# Substitutions in a minibinder against a CBS domain-containing protein

The target is a CBS domain-containing protein from Nitrospirota.

Target sequence: MKVKSQEVGQIRLAKPRFVKEYESAFDIAAELLDSGHAAIPVVTREGRVIGMVNDRDLLRVLPGPRRLEEIKAKEIMSRVPVMIDEETSLAEASKIMEDLQLQRLPVVREGILIGTITRHDLLRARLDWGMGVWE

Starting binder: KKLYLVFYIESLEDAPEYFEVGARLLKRVSDPSLKERFDELREEYRENAGSLDFEEFAAELKSIMDEVVEAYNAAR

A model of the two together, with the target as the first chain:
């Protein structure tokens, strides 16, 4: 009998995409375009999540007088990053996304980014539950 | 220990984003006293933004947001 996944840390998550706090708005734009994501976490050198930057944040500074290469991630990031730990149940993650109207959440282990969970990941895990397969 | 929020405020203009998140979390919390204190701080911000001391306000906002997150996690 195989053990059924109940926690975020027990399912396969896409490799985390992020930018460092000292990286530029130009670097952020490149990462968003390359990944196709609408938002990306900002982390410290140690990998701790401290913010989020979305395409709207970039659009706000794009027409301004400063060069994108001179604007740091920490200057434009959202200050209210919401995240979950790997022990969070899939049901809890789903509820948090609903309550906060989020499509994805950074997943951390002791504050360090280890992945990102999306509504698609939750759906996939739900469908795999009946087969008893661990990721 | 489930939902985490990093508090990083640099100016009074950052406050609305915190209030928006806090209000969403409070919809799942049965604590009228906390909700009242949260609403009172939001109203103080709305009425007095031009005269608020940033350091004092940021400390109050952090305190309330910490309580809101704790209550949200406990309600789960």
């Amino acid at each position: 009998m195989k053990v059924k996944s109940q926690e975020v840390g027990q399912i396969r998550l896409a490799k985390p995409r992020f930018v460092k706090e000292y990286e530029s708005a130009f670097d952020i734009a490149a990462e968003l375009l390359d990944s196709g994501h609408a938002a990306i976490p900002v982390v410290t050198r140690e990998g701790r999540v401290i913010g989020m930057v979305n395409d709207r944040d970039l659009l706000r500074v794009l027409p301004g007088p400063r060069r994108l290469e001179e604007i740091k991630a920490k200057e434009i990031m959202s200050r209210v990053p919401v995240m979950i730990d790997e022990e969070t149940s899939l049901a809890e993650a789903s509820k948090i996304m609903e309550d906060l109207q989020l499509q994805r959440l950074p997943v951390v282990r002791e504050g360090i980014l280890i992945g990102t969970i999306t509504r698609h990941d939750l759906l996939r895990a739900r469908l795999d539950w009946g087969m008893g397969v661990w990721e | 220990k489930k939902l985490y929020l990093v508090f990083y405020i640099e100016s009074l203009e950052d406050a609305p984003e915190y209030f928006e998140v806090g209000a969403r979390l409070l919809k799942r919390v049965s604590d009228p006293s906390l909700k009242e204190r949260f609403d009172e701080l939001r109203e103080e911000y709305r009425e007095n933004a031009g005269s608020l001391d940033f350091e004092e306000f940021a400390a109050e906002l952090k305190s309330i947001m910490d309580e809101v997150v704790e209550a949200y996690n406990a309600a789960r």

Every structure and binding outcome here came from computation, and none was measured.

## K1S

Binding was examined for the K1S mutant, and the predicted result was parity with the starting design. The binder's N-terminal Lys1 had only grazed target Asp85 and Glu87. Ser1 made a backbone hydrogen bond to Asp85, without evident benefit, and was not kept.

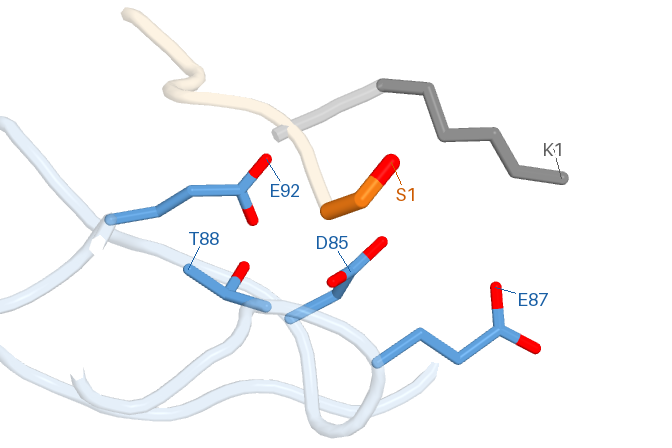
K1S near target Asp85 and Glu87, with the old binder overlaid on the new pose (old side chain gray, new orange, target blue). Each close-up shows one of several predicted models, with close polar atoms joined by dashes; the discussion ignores those that don't recur across predictions.

## E55D

Predicted binding after E55D was on par with the running best. Neither acid made steady target contact from this position in helix 3. Binder Arg24 lost its hydrogen bond to target Gln101, apparently at little cost. Glu55 stayed.

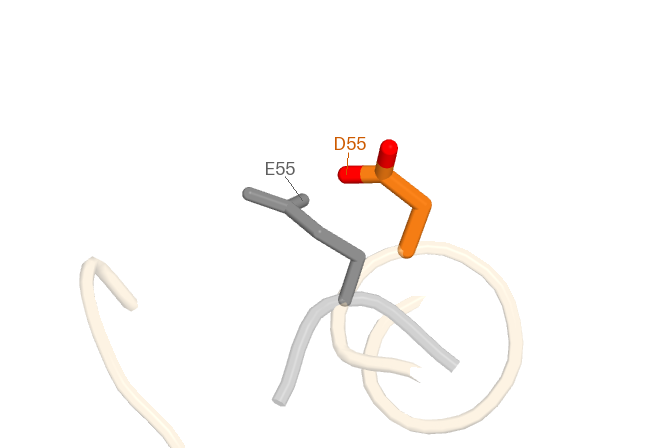
E55D, with no target residue close enough to draw.

## V6P

For V6P, predicted affinity went up, making it the running best. Proline lay against target Pro81 and Met83, as valine had. Binder Leu5 gained contact with Pro81, while Tyr8 left target Arg79 for Ile50 and the Val49 backbone, and binder Asp14 lost its Arg79 salt bridge. Proline restricts the backbone and may have held the N-terminal loop in a favorable shape.

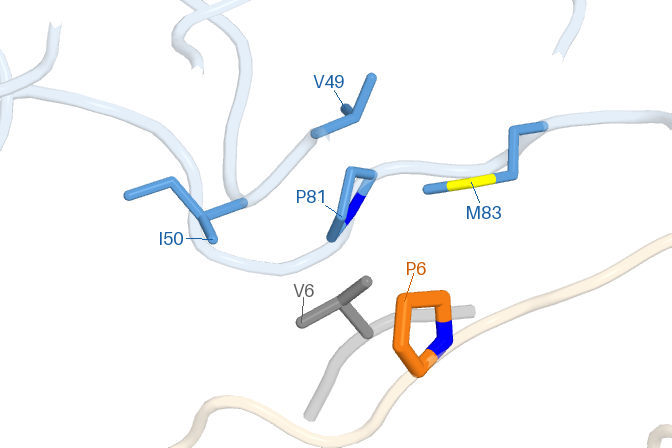
V6P with target Val49, Ile50, Pro81 and Met83.

## E17A

The computed verdict on E17A was essentially unchanged binding. In helix 1, alanine kept the contact with target Val80 but lost glutamate's hydrogen bond to Ser78, suggesting that bond was dispensable. Glu17 was retained.

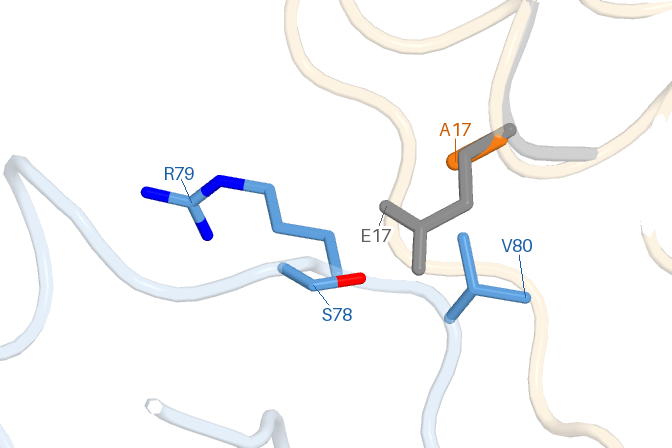
E17A beside target Ser78, Arg79 and Val80.

## E10Q

Basically, E10Q left predicted binding where it was. Glutamine still rested against target Arg79 but could not form the salt bridge, so this loop charge probably contributed little. The substitution was not adopted.

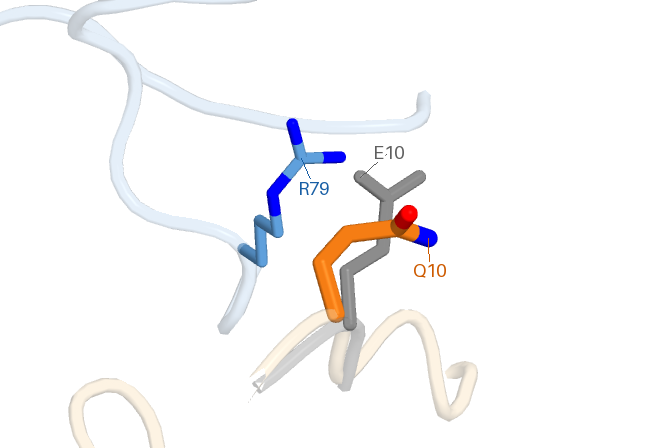
E10Q beside target Arg79.

## K2A+L5E+Y18S+R28N

With K2A+L5E+Y18S+R28N, the binder was expected to bind far less strongly than the running best. Ala2 lost a backbone hydrogen bond to target Thr88, and Glu5 gave up leucine's hold on Val80, Pro81 and Val82. Ser18 lost the hydrogen bond to the Arg79 backbone, while Asn28 reduced the Asp99 salt bridge to a hydrogen bond. A charge facing a nonpolar patch is a plausible culprit, but no substitution was isolated. All were dropped.

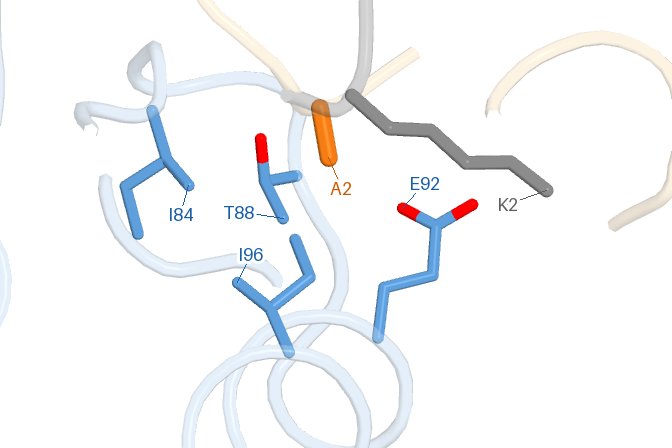
K2A with target Ile84, Thr88, Glu92 and Ile96.

## K1Y

Binding of the K1Y mutant was modelled, and the result was parity with the running best. The ring settled against target Thr88 and Glu92, where lysine had only brushed Thr88. Extra contact at a presumably mobile terminus seemed worth little, and Lys1 stayed.

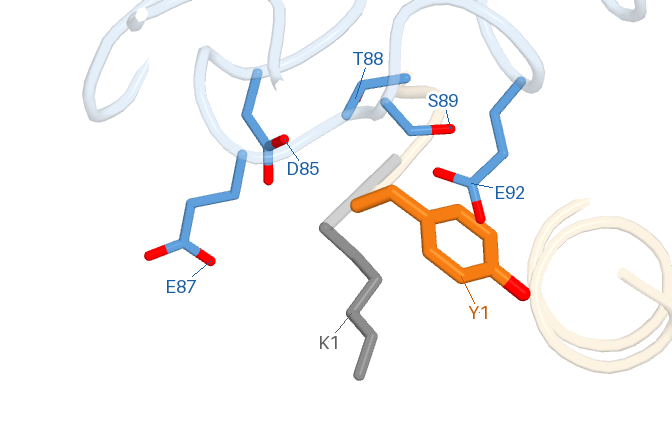
K1Y near target Thr88 and Glu92, with the old binder overlaid on the new pose.

## Y4Q

Predicted binding after Y4Q was better than that of the running best, and the substitution was carried forward alongside V6P. Tyr4 had leaned on target Ile84 and Asp85, hydrogen bonding to the latter. Gln4 lay against Met83 instead, preserving the backbone-to-backbone hydrogen bond with that residue. The contacts do not readily explain the gain.

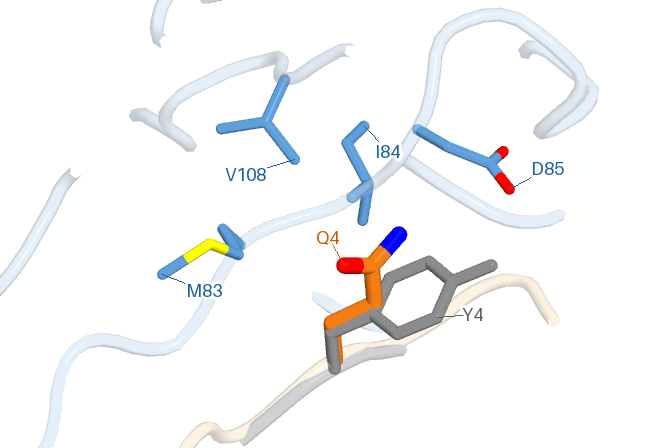
Y4Q with target Met83, Ile84, Asp85 and Val108.

## D14G

For D14G, predicted affinity went down, so Asp14 stayed. Both residues made only marginal contact with target Arg79, but the mutant lost binder Glu10's contacts with Arg79 and Tyr8's hydrogen bond to target Val49. Since Glu10's charge had seemed expendable, a likelier cause was glycine loosening helix 1 and the preceding loop.

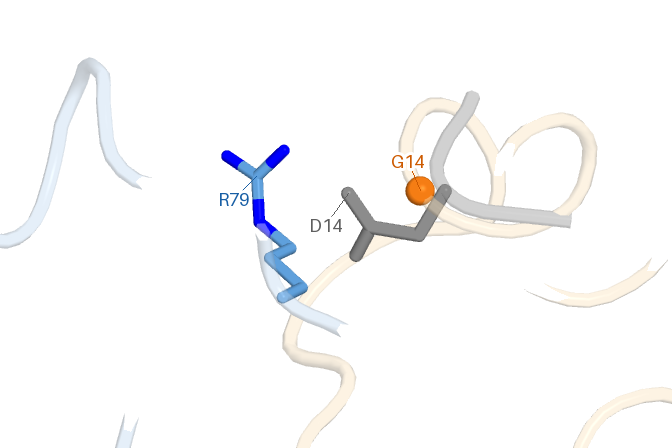
D14G near target Arg79.

## Y72F

The computed verdict on Y72F was sharply reduced binding, and it was discarded. From helix 3, phenylalanine still reached target Ile96, but lost tyrosine's packing and hydrogen bond with Asp99. Only a hydroxyl separates these side chains, which points to its bond with the carboxylate as an important anchor.

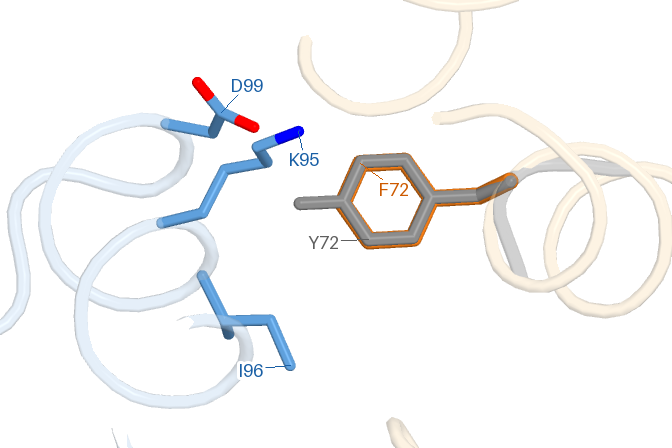
Y72F with target Lys95, Ile96 and Asp99.

## K2Y+E10K+V21A+R76V

Basically, K2Y+E10K+V21A+R76V pushed predicted binding downward, and the set was dropped. Tyr2 traded a salt bridge with target Glu92 for backbone pairing with Asp85 and contact with Glu87 and Thr88. Lys10 put a positive charge beside Arg79, Ala21 largely lost valine's contact with Val80, and Val76 remained against Lys95, adding a backbone hydrogen bond. Poorer electrostatics and thinner packing could both have contributed.

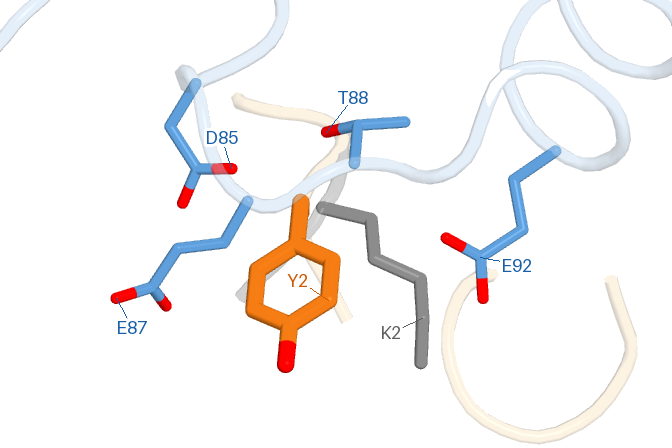
K2Y with target Asp85, Glu87, Thr88 and Glu92.

## K1S with Gln4 and Pro6 in place

With K1S on this background, the binder was expected to bind about as strongly as the running best. Serine, like lysine, only skimmed target Asp85, again suggesting a tolerant position. It was not kept here.

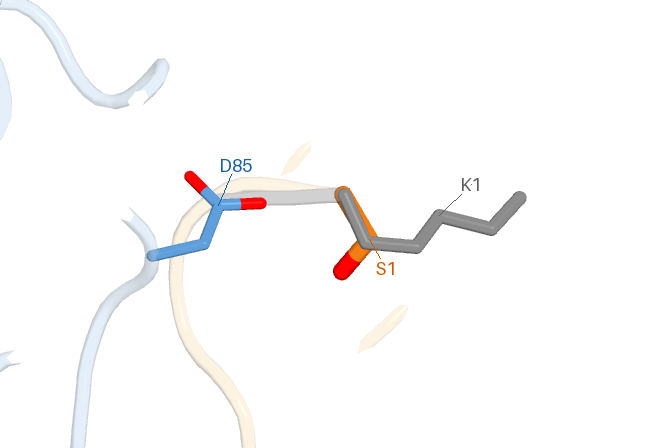
K1S near target Asp85.

## L25F

Binding was examined for the L25F mutant, and the predicted result was a large loss relative to the running best. Both side chains met target Leu100 from helix 1, but binder Arg24 lost its hydrogen bond to Gln101 and Gln4 its packing against target Met83. These changes hardly explain so large a drop, though the rigid ring may have fitted poorly. Leu25 stayed.

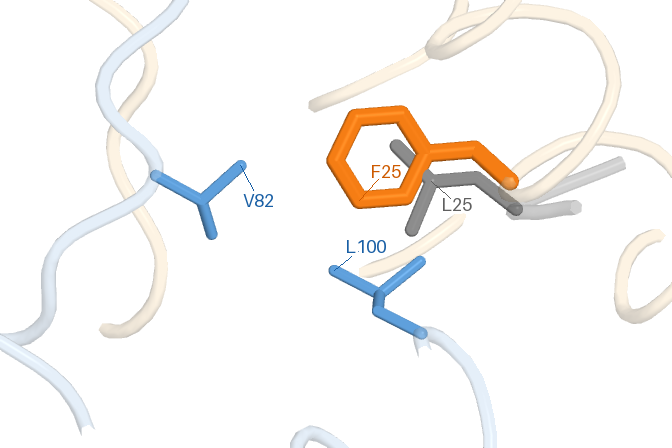
L25F with target Val82 and Leu100.

## R24N

Predicted binding after R24N was worse than that of the running best, so it was set aside. From helix 1, arginine had lain along target Leu100 and Gln101, hydrogen bonding to the Leu100 backbone and to Gln101. Asparagine, probably too short, only grazed Asp99 and Leu100.

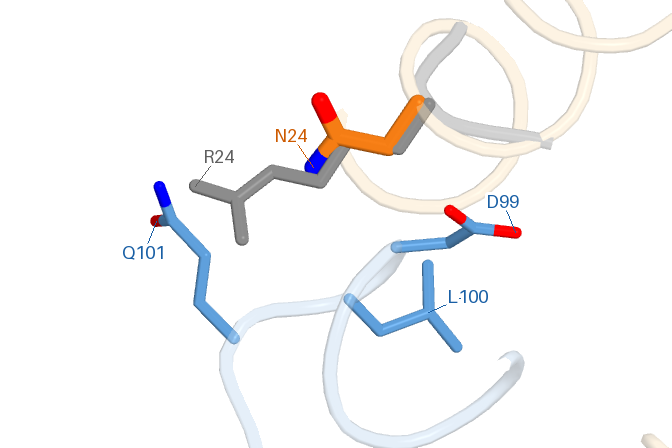
R24N with target Asp99, Leu100 and Gln101.

## L3Q+P6T+E10Y+R76E

For L3Q+P6T+E10Y+R76E, predicted affinity fell steeply, and nothing was kept. Gln3 abandoned target Val82 and Ile96, and Thr6 made only slight contact with Pro81 and Met83. Tyr10 lay against Ile50 and Arg79 without the former salt bridge, while Glu76 gained one with Lys95. The pose shifted and binder Gln4 lost its backbone pairing with Met83. Polar replacements may have unseated the loop, though the individual effects are unknown.

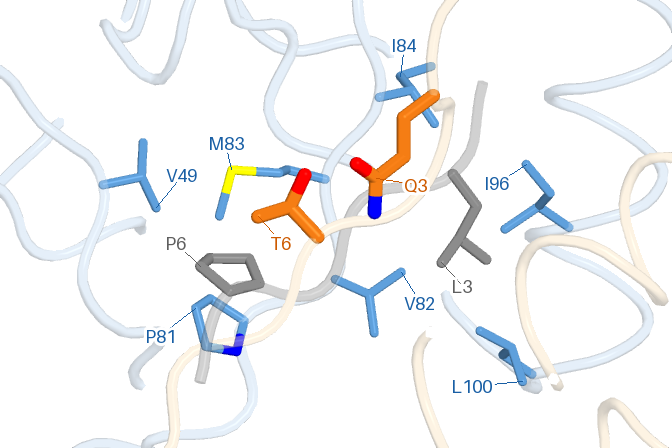
P6T and L3Q with target Pro81, Val82, Met83 and Ile96.

## R24V

The computed verdict on R24V was reduced binding, and Arg24 remained. Valine kept contact with target Leu100 but lost Gln101 and the hydrogen bonds. Together with R24N, this suggested that the position benefits from both length and hydrogen-bond donors.

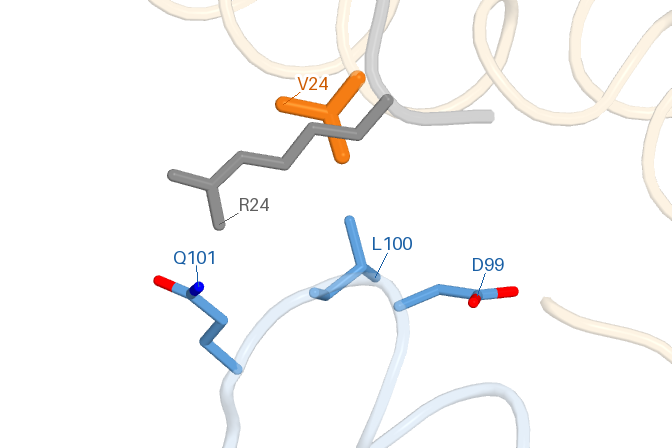
R24V with target Asp99, Leu100 and Gln101.

## K1W+L3F+L5M+L25M

Basically, K1W+L3F+L5M+L25M moved predicted binding downward, and the mutant was discarded. Trp1 spread over target Thr88, Glu92 and Ile96, hydrogen bonding to Glu92, and Phe3 added Leu100 to leucine's contacts. However, Met5 lost Pro81 and Met25 scarcely reached Leu100. Binder Pro6 also lost Pro81, and Tyr72 lost Ile96. The added bulk may have disturbed existing packing, but no single substitution can be blamed.

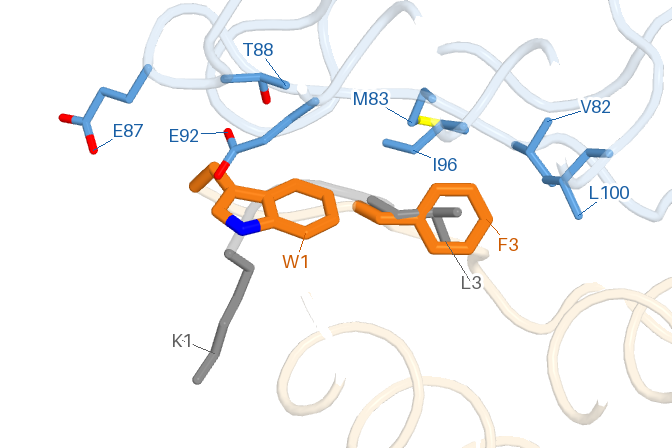
L3F and K1W with target Val82, Glu92, Ile96 and Leu100.

## K1S+K2R+L5I+R76K

With K1S+K2R+L5I+R76K, the binder was expected to bind more strongly than the running best, and all four were kept. Arg2 preserved the salt bridge to target Glu92 and added packing and backbone pairing with Asp85. Ile5 held Val80 and Val82 but released Pro81, while Ser1 made only glancing contacts and Lys76 eased away from Lys95. Binder Asp14 regained its salt bridge with target Arg79, although Arg24 lost its bond to the Leu100 backbone. Arg2 is an appealing explanation, but the credit belongs to the set.

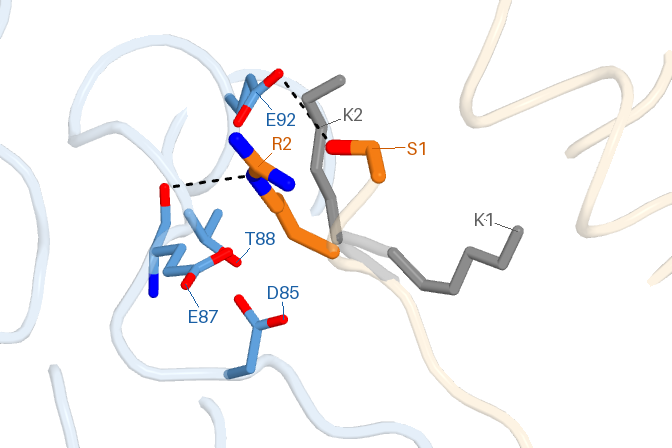
K2R and K1S with target Asp85, Glu87, Thr88 and Glu92.

## What the predictions favor for this target

That mutant was the best overall, carrying K1S+K2R+Y4Q+L5I+V6P+R76K. It was predicted to bind far better than the start, with a confidently modelled interface.

Final binder: SRLQIPFYIESLEDAPEYFEVGARLLKRVSDPSLKERFDELREEYRENAGSLDFEEFAAELKSIMDEVVEAYNAAK

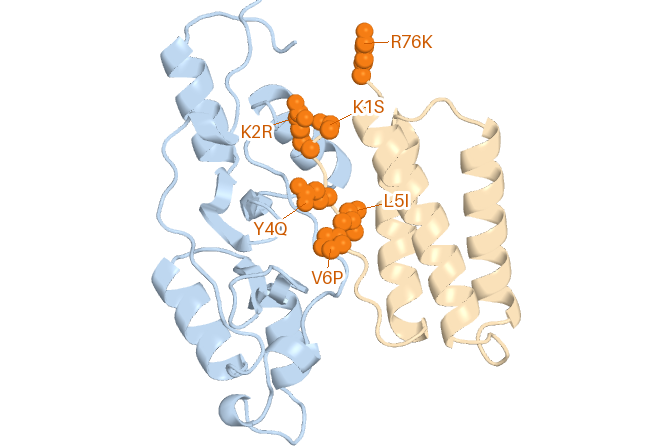
The final complex, target pale blue and binder pale orange, with side chains that differ from the start as orange spheres.

The predictions favored an N-terminal loop pairing its backbone with target Met83 and Asp85, with proline at binder position 6 and glutamine at 4, each supported by a single substitution. Evidence from combined mutants, which is less certain, favored a basic residue at 2 facing target Glu92 and branched aliphatic residues at 3 and 5 covering Ile96, Val80 and Val82.

At the target's Asp99 to Gln101 segment, they favored the binder's Tyr72 hydroxyl, Leu25 against Leu100 and the long reach of Arg24. Binder Arg28 bridging to target Asp99, and Tyr18 and Val21 over Val80, also look worth keeping, though none was changed alone. Binder positions 1, 10, 17 and 55 tolerated the single substitutions tried.

The predictions argued against phenylalanine at binder positions 25 or 72, short side chains at 24, glycine at 14 and, more tentatively, polar residues facing the target's nonpolar stretch from Val80 to Met83.